Changes to a minibinder against the KH domain of yeast heterogeneous nuclear rnp K-like protein 2

The starting design was a 91-residue minibinder that laid its first strand alongside a strand of the KH domain from Saccharomyces cerevisiae heterogeneous nuclear rnp K-like protein 2. All structures and binding outcomes here were computed from models, and none was measured.

Target sequence: IGYVRLIVANSHISSIIGKAGATIKSLINKHGVKIVASKDFLPASDERIIEIQGFPGSITNVLIEI

Starting binder: SSRFEMIMMDMKGDGTIEEQAEEIKRLLQAVFGAVKDLRLEKFERLSDDEAEMIFYLERRNGRRYFIFVTLELKGGKVIRDLDYAENANNN

The predicted pose of the binder on its target:
């Protein structure tokens, strides 16, 4: 099992979540991972935090896809 | 092209130190993308159970990082890998 915490631009987070959360739900189900995006931006930034937890290969596959 | 920066990774491993170092480099390239330079700066075997590495990473946009890696070992194999990045552009 593995865990990564990343800084991501808000525009990219929007793309990862998708309309009504459809994209992120698909990613979670397809890869068997947990994905959580922070609500708040980093100070003085348009960036947010994303956390991914799962098997290391599954995390890598998510990172490649998104 | 990368749209991420790493804060930390915490991974279970099951390979040699060399194999884990190569896996870390692949993950770092996937996270940061557009990597101009990625190299091992320091390696230290602290005991039979623990090793440390520092990678230097420079992106094509000029942003630079040190990646601090702690490896937990059992029987010469990596069983855990804890990594985190610090921005190298600040002193």
């Amino acid at each position: 099992i593995g865990y990564v915490r990343l800084i991501v631009a808000n525009s990219h987070i929007s793309s990862i979540i998708g309309k009504a959360g459809a994209t992120i739900k698909s990613l979670i189900n397809k890869h068997g991972v947990k994905i959580v995006a922070s609500k708040d931006f980093l100070p003085a930034s348009d960036e947010r935090i994303i956390e991914i937890q799962g098997f290391p290969g599954s995390i890598t596959n998510v990172l490649i896809e998104i | 092209s990368s749209r991420f920066e790493m804060i930390m990774m915490d991974m279970k491993g099951d390979g040699t130190i060399e194999e884990q170092a190569e896996e870390i480099k692949r993950l770092l390239q996937a996270v940061f993308g557009a990597v101009k330079d990625l190299r091992l700066e320091k390696f230290e075997r602290l005991s039979d159970d623990e090793a440390e590495m520092i990678f230097y990473l420079e992106r094509r946009n000029g942003r630079r990082y040190f990646i601090f890696v702690t490896l937990e070992l059992k029987g010469g194999k990596v069983i855990r890998d804890l990594d985190y990045a610090e921005n190298a552009n600040n002193n």

Backbone hydrogen bonds paired binder E5 with target I7, binder I7 and M8 with target R5, binder D10 with target Y3, and binder K12 with target I1. Just before that strand, binder F4 nestled among target L6, V8, H12, L63 and I66. From the binder's first helix, L27 and V31 reached target T60 and L6, respectively. Every change below was made to the binder, starting from the best design at the time, the incumbent.

The design with E5Q, I7T and M8F showed a large predicted loss in affinity. Binder E5 had sat near the like charge of target E47, binder I7 against target R5, I7 and I49, and binder M8 against target Y3 and R5. Afterwards the binder could not be placed reliably, and no single change could be blamed.

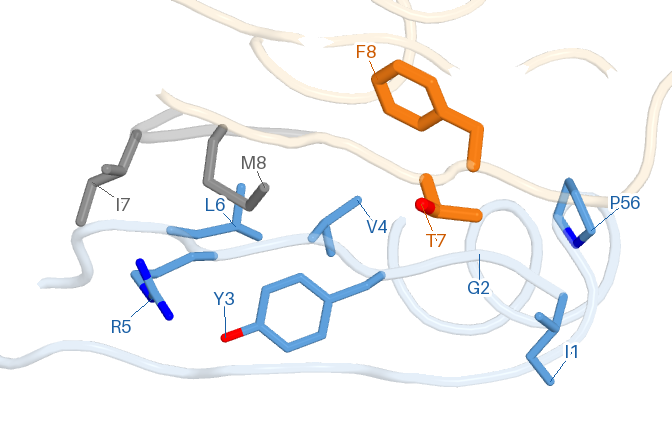
I7T and M8F overlaid on the earlier pose near target Y3, R5 and L6, with old side chains gray, new ones orange and target residues blue. Only one of the repeated predictions is pictured each time, with dashes for its possible hydrogen bonds; only those that persist from model to model count as bonds in the text.

D10N fell far short of the incumbent in predicted binding. Binder D10 had met target Y3 through a backbone hydrogen bond, which asparagine could also make, yet no convincing complex emerged. The contacts did not explain this, though the similar size of the two residues suggested that the negative charge mattered.

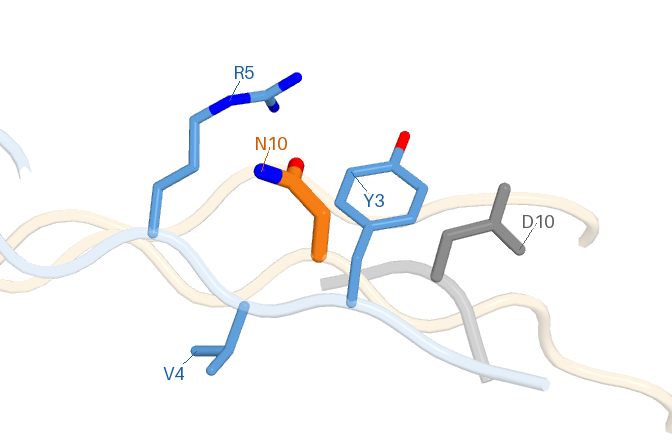
D10N beside target Y3, V4 and R5.

With R3N, F4V and D10M in place, the incumbent was predicted to remain much the better binder. Binder R3 had touched target H12 and hydrogen-bonded to the backbone of target I66, and the new design had no dependable pose. Valine probably underfilled the space that binder F4 had occupied, but losing D10 might have been enough.

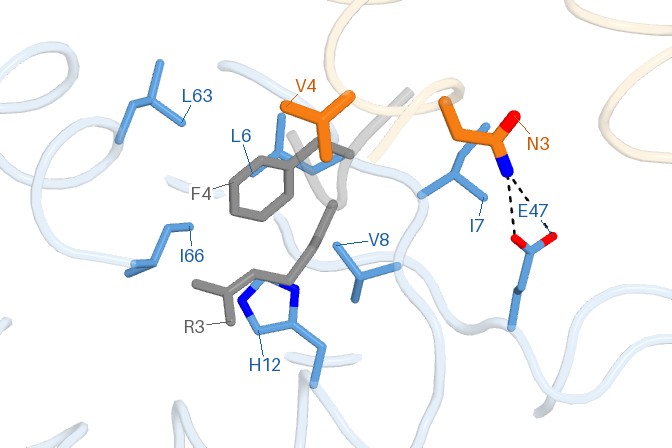
F4V and R3N among target L6, V8, H12, L63 and I66.

With M11F, affinity was expected to increase, and this design became the incumbent. The phenylalanine kept methionine's contacts with target G2, P56 and I59 and added target V4. Binder E23 also gained contact with target P56, and binder L27 with target I59. The ring apparently filled this nonpolar space between the target's strand and helix more fully.

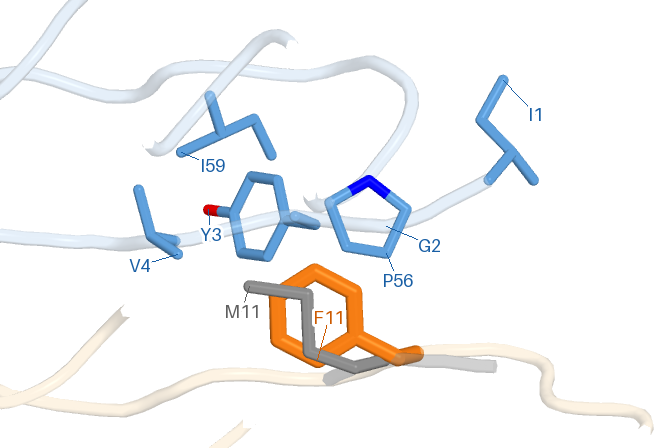
M11F among target G2, V4, P56 and I59.

In the model, D10I appeared to leave the binder far worse at binding. No trustworthy pose remained to show the backbone bond to target Y3. Isoleucine generally suits strands, so the aspartate presumably supplied something that strand preference could not replace.

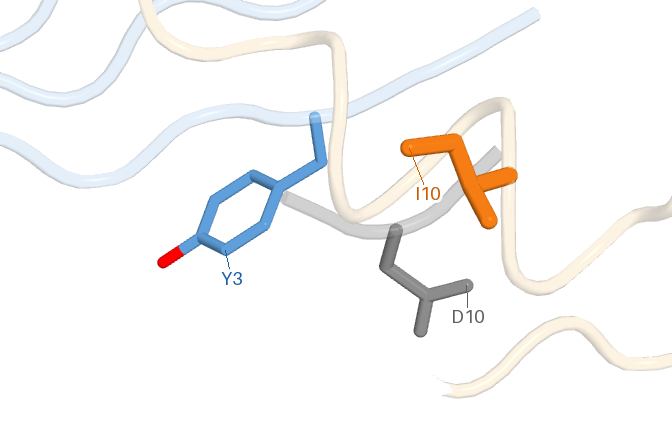
D10I overlaid on the earlier pose beside target Y3.

F4P, M8L and K12Y together sharply weakened predicted binding. They altered the binder's ring near target L6 and V8, its side chain against target Y3 and R5, and its residue paired with target I1, leaving the docking uncertain. Proline both removes the ring and restricts the backbone, making it a plausible but unproven culprit.

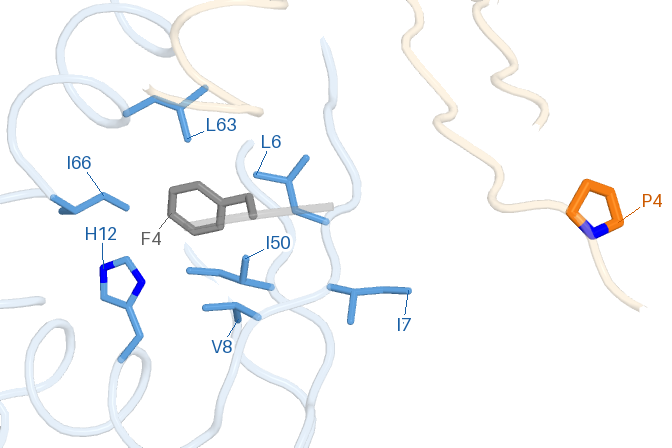
F4P overlaid on the earlier pose near target L6, V8, H12, L63 and I66.

The I7L design, assessed against the target, gave a large computed loss in affinity. Binder I7 had bonded to the backbone of target R5 and rested against target R5, L6, I7 and I49, whereas leucine yielded no reliable pose. As the two are isomers, shape was the likely issue: isoleucine branches at the beta carbon, which favors an extended strand.

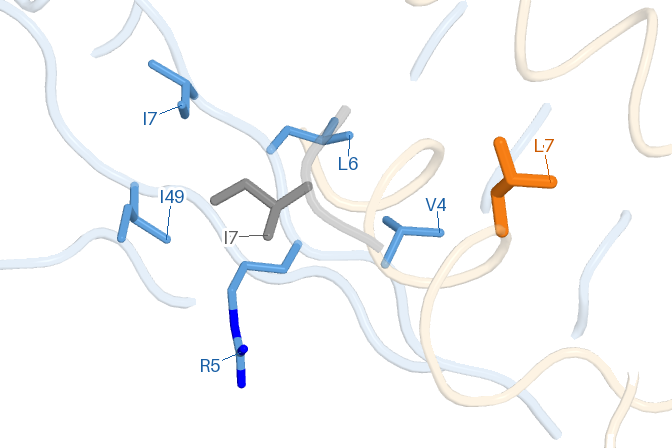
I7L overlaid on the earlier pose near target R5, L6, I7 and I49.

L27I roughly matched the incumbent in predicted binding and was not kept. Leucine had leaned on target I59 and T60, while isoleucine only grazed target P56, T60 and L63, and binder F11 lost touch with target I59. This part of the interface seemed to tolerate looser packing.

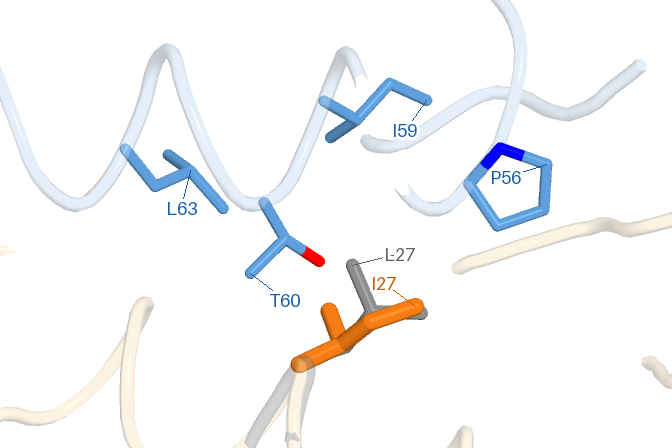
L27I facing target P56, I59, T60 and L63.

Against a design carrying E5R, D10I and F11H, the incumbent was predicted to be the better binder by far. The backbone pairing with target I7 and Y3 could no longer be established. Histidine was probably less suited than phenylalanine to nonpolar target V4, P56 and I59, but D10I alone had already caused a large loss.

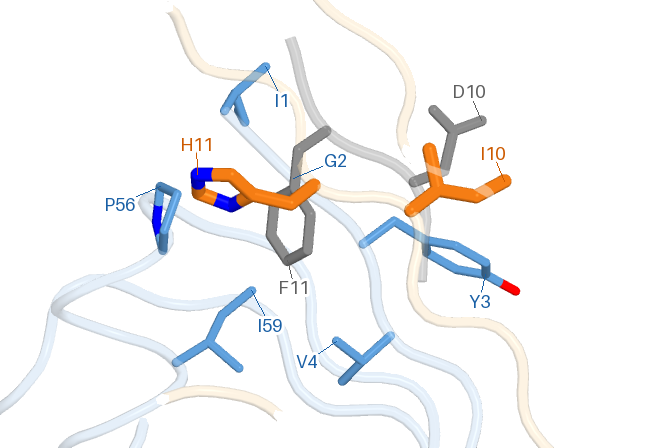
F11H and D10I overlaid on the earlier pose near target Y3, V4, P56 and I59.

With F4I, E5W and D10V, affinity was expected to drop steeply. Binder F4 had filled the patch around target L6 and V8, while binder E5 and D10 had paired with target I7 and Y3. No clear binding arrangement survived, and the design shared the loss of D10 with several earlier ones, so it said little about the other two changes.

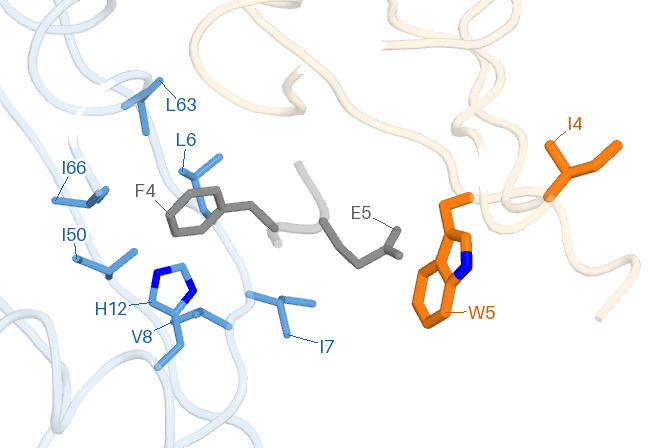
F4I and E5W overlaid on the earlier pose near target L6, I7, V8 and H12.

E5F appeared to make the binder much worse at binding in the model. The glutamate's only steady contact had been a backbone bond to target I7, so the contacts did not explain why the pose became unreliable. A bulky nonpolar ring may have disturbed the start of the strand.

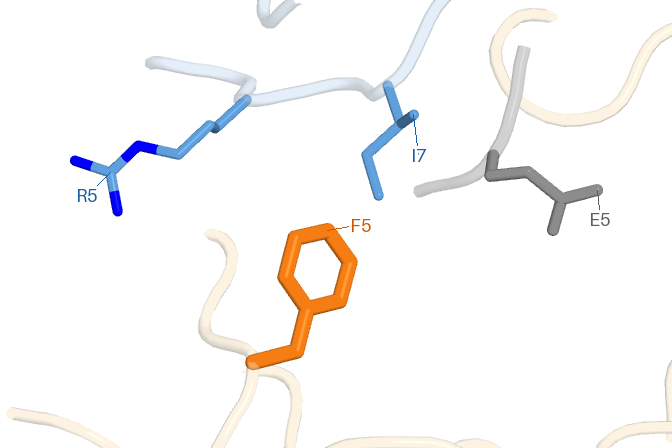
E5F overlaid on the earlier pose beside target R5 and I7.

M8E improved predicted binding and joined M11F in the incumbent. Glutamate preserved methionine's packing against target Y3 and R5 and the backbone pairing, while adding a hydrogen bond to that tyrosine and a salt bridge to that arginine. This polar match probably drove the gain. Contacts also appeared between binder R3, F11 and L27 and target H12, Y3 and P56, respectively.

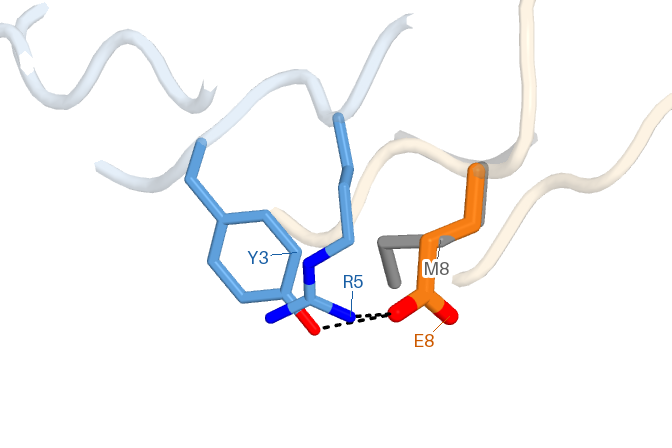
M8E beside target Y3 and R5.

The V31I design showed a predicted gain in affinity and was carried forward. Valine had touched target L6, and isoleucine, one carbon larger, reached target L63 too. Better nonpolar filling seemingly outweighed the lost contacts of binder L27 with target P56 and binder A30 with target T60.

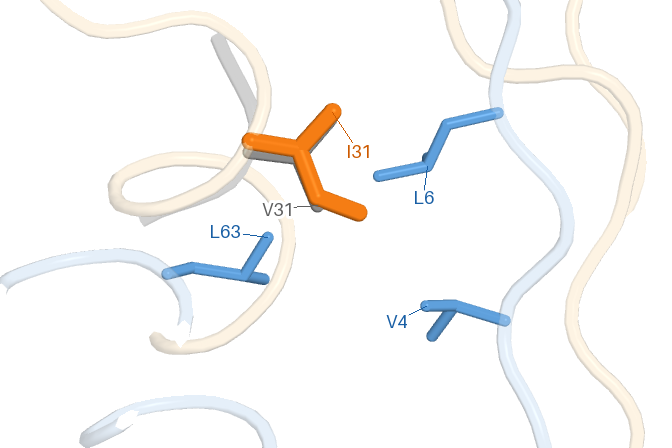
V31I near target V4, L6 and L63.

The set M6L, I7V and F32Y outperformed the incumbent in predicted binding and replaced it. Binder L6 lay against target L6, as methionine had. Binder V7, still beta-branched, kept the backbone bond and its contacts with target R5, L6 and I7, but lost target I49. Binder position 32 had no consistent target contact before or after. The contacts did not explain the gain, and no one change could take the credit.

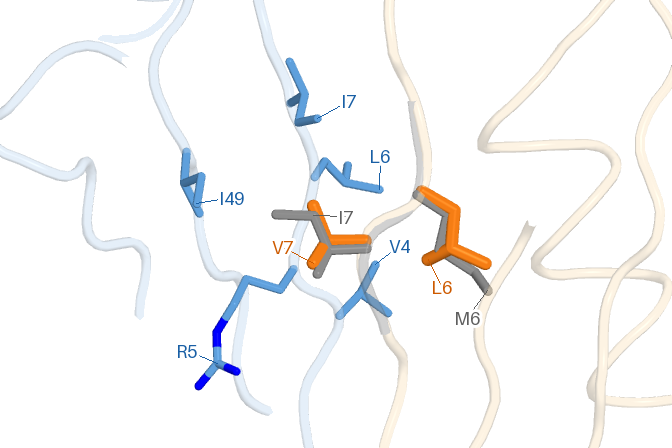
I7V and M6L near target R5, L6, I7 and I49.

With F11Y in place, the incumbent remained the better predicted binder. Tyrosine kept target G2 and P56 but lost target Y3, V4 and I59, and binder E8 lost its packing against target R5. The added hydroxyl was probably too polar or too bulky for the ring to sit as before.

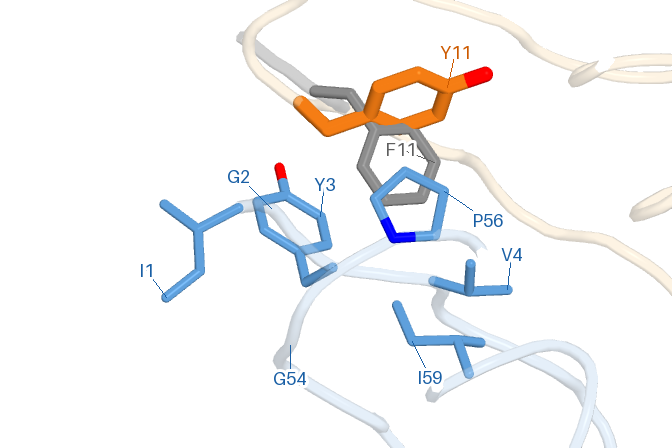
F11Y among target G2, Y3, V4, P56 and I59.

With Q20M, affinity was expected to stay about the same, and the change was dropped. Neither side chain made lasting contact with the target from this spot on the binder's first helix, which fitted the neutral result.

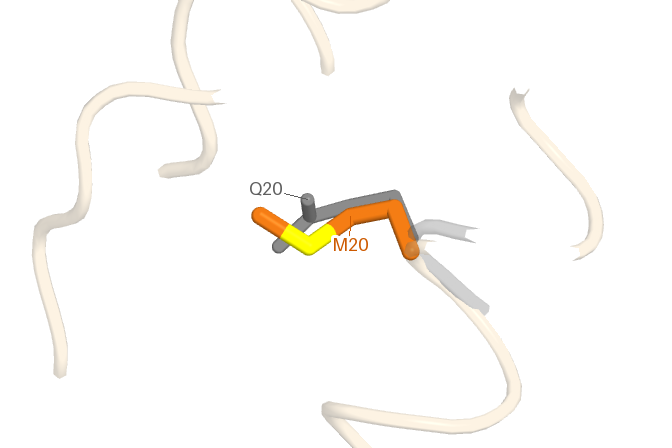
Q20M, with no target residue close enough to be drawn.

In the model, L6R appeared to leave the binder far worse at binding. The leucine had rested on target L6, and with arginine no credible pose was found. Burying a long, charged side chain against that nonpolar surface was the likely cost.

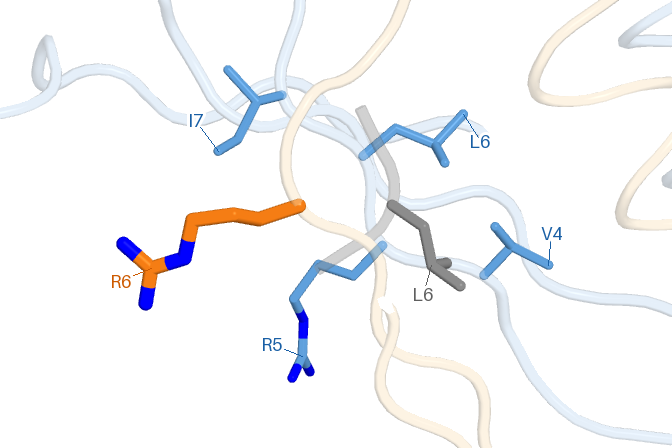
L6R overlaid on the earlier pose near target V4, R5, L6 and I7.

The best design overall carried M6L, I7V, M8E, M11F, V31I and F32Y. It had a confidently modelled interface and was predicted to bind far better than the start.

Final binder: SSRFELVEMDFKGDGTIEEQAEEIKRLLQAIYGAVKDLRLEKFERLSDDEAEMIFYLERRNGRRYFIFVTLELKGGKVIRDLDYAENANNN

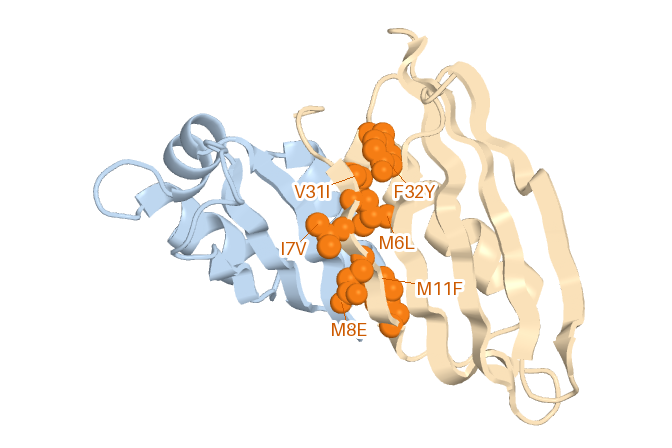
The whole final complex, with the target pale blue, the binder pale orange and side chains that differ from the start as orange spheres.

The predictions favored a binder strand, positions 5 to 12, paired along target I1 to I7, with phenylalanine near each end: binder F4 beside target L6, V8 and L63, and binder F11 beside target V4, P56 and I59. The case for F4 rested mainly on its contacts, since it was never changed alone. Between the rings, the models preferred a nonpolar side chain at binder position 6, a nonpolar beta-branched one at 7, and glutamate at 8 to meet target Y3 and R5. On the binder's helix, they favored isoleucine over valine at 31 and accepted leucine or isoleucine at 27. They argued against arginine at 6, leucine at 7, tyrosine at 11, phenylalanine in place of E5 and replacing D10, even though those two acidic residues seemed to meet the target mainly through their backbones.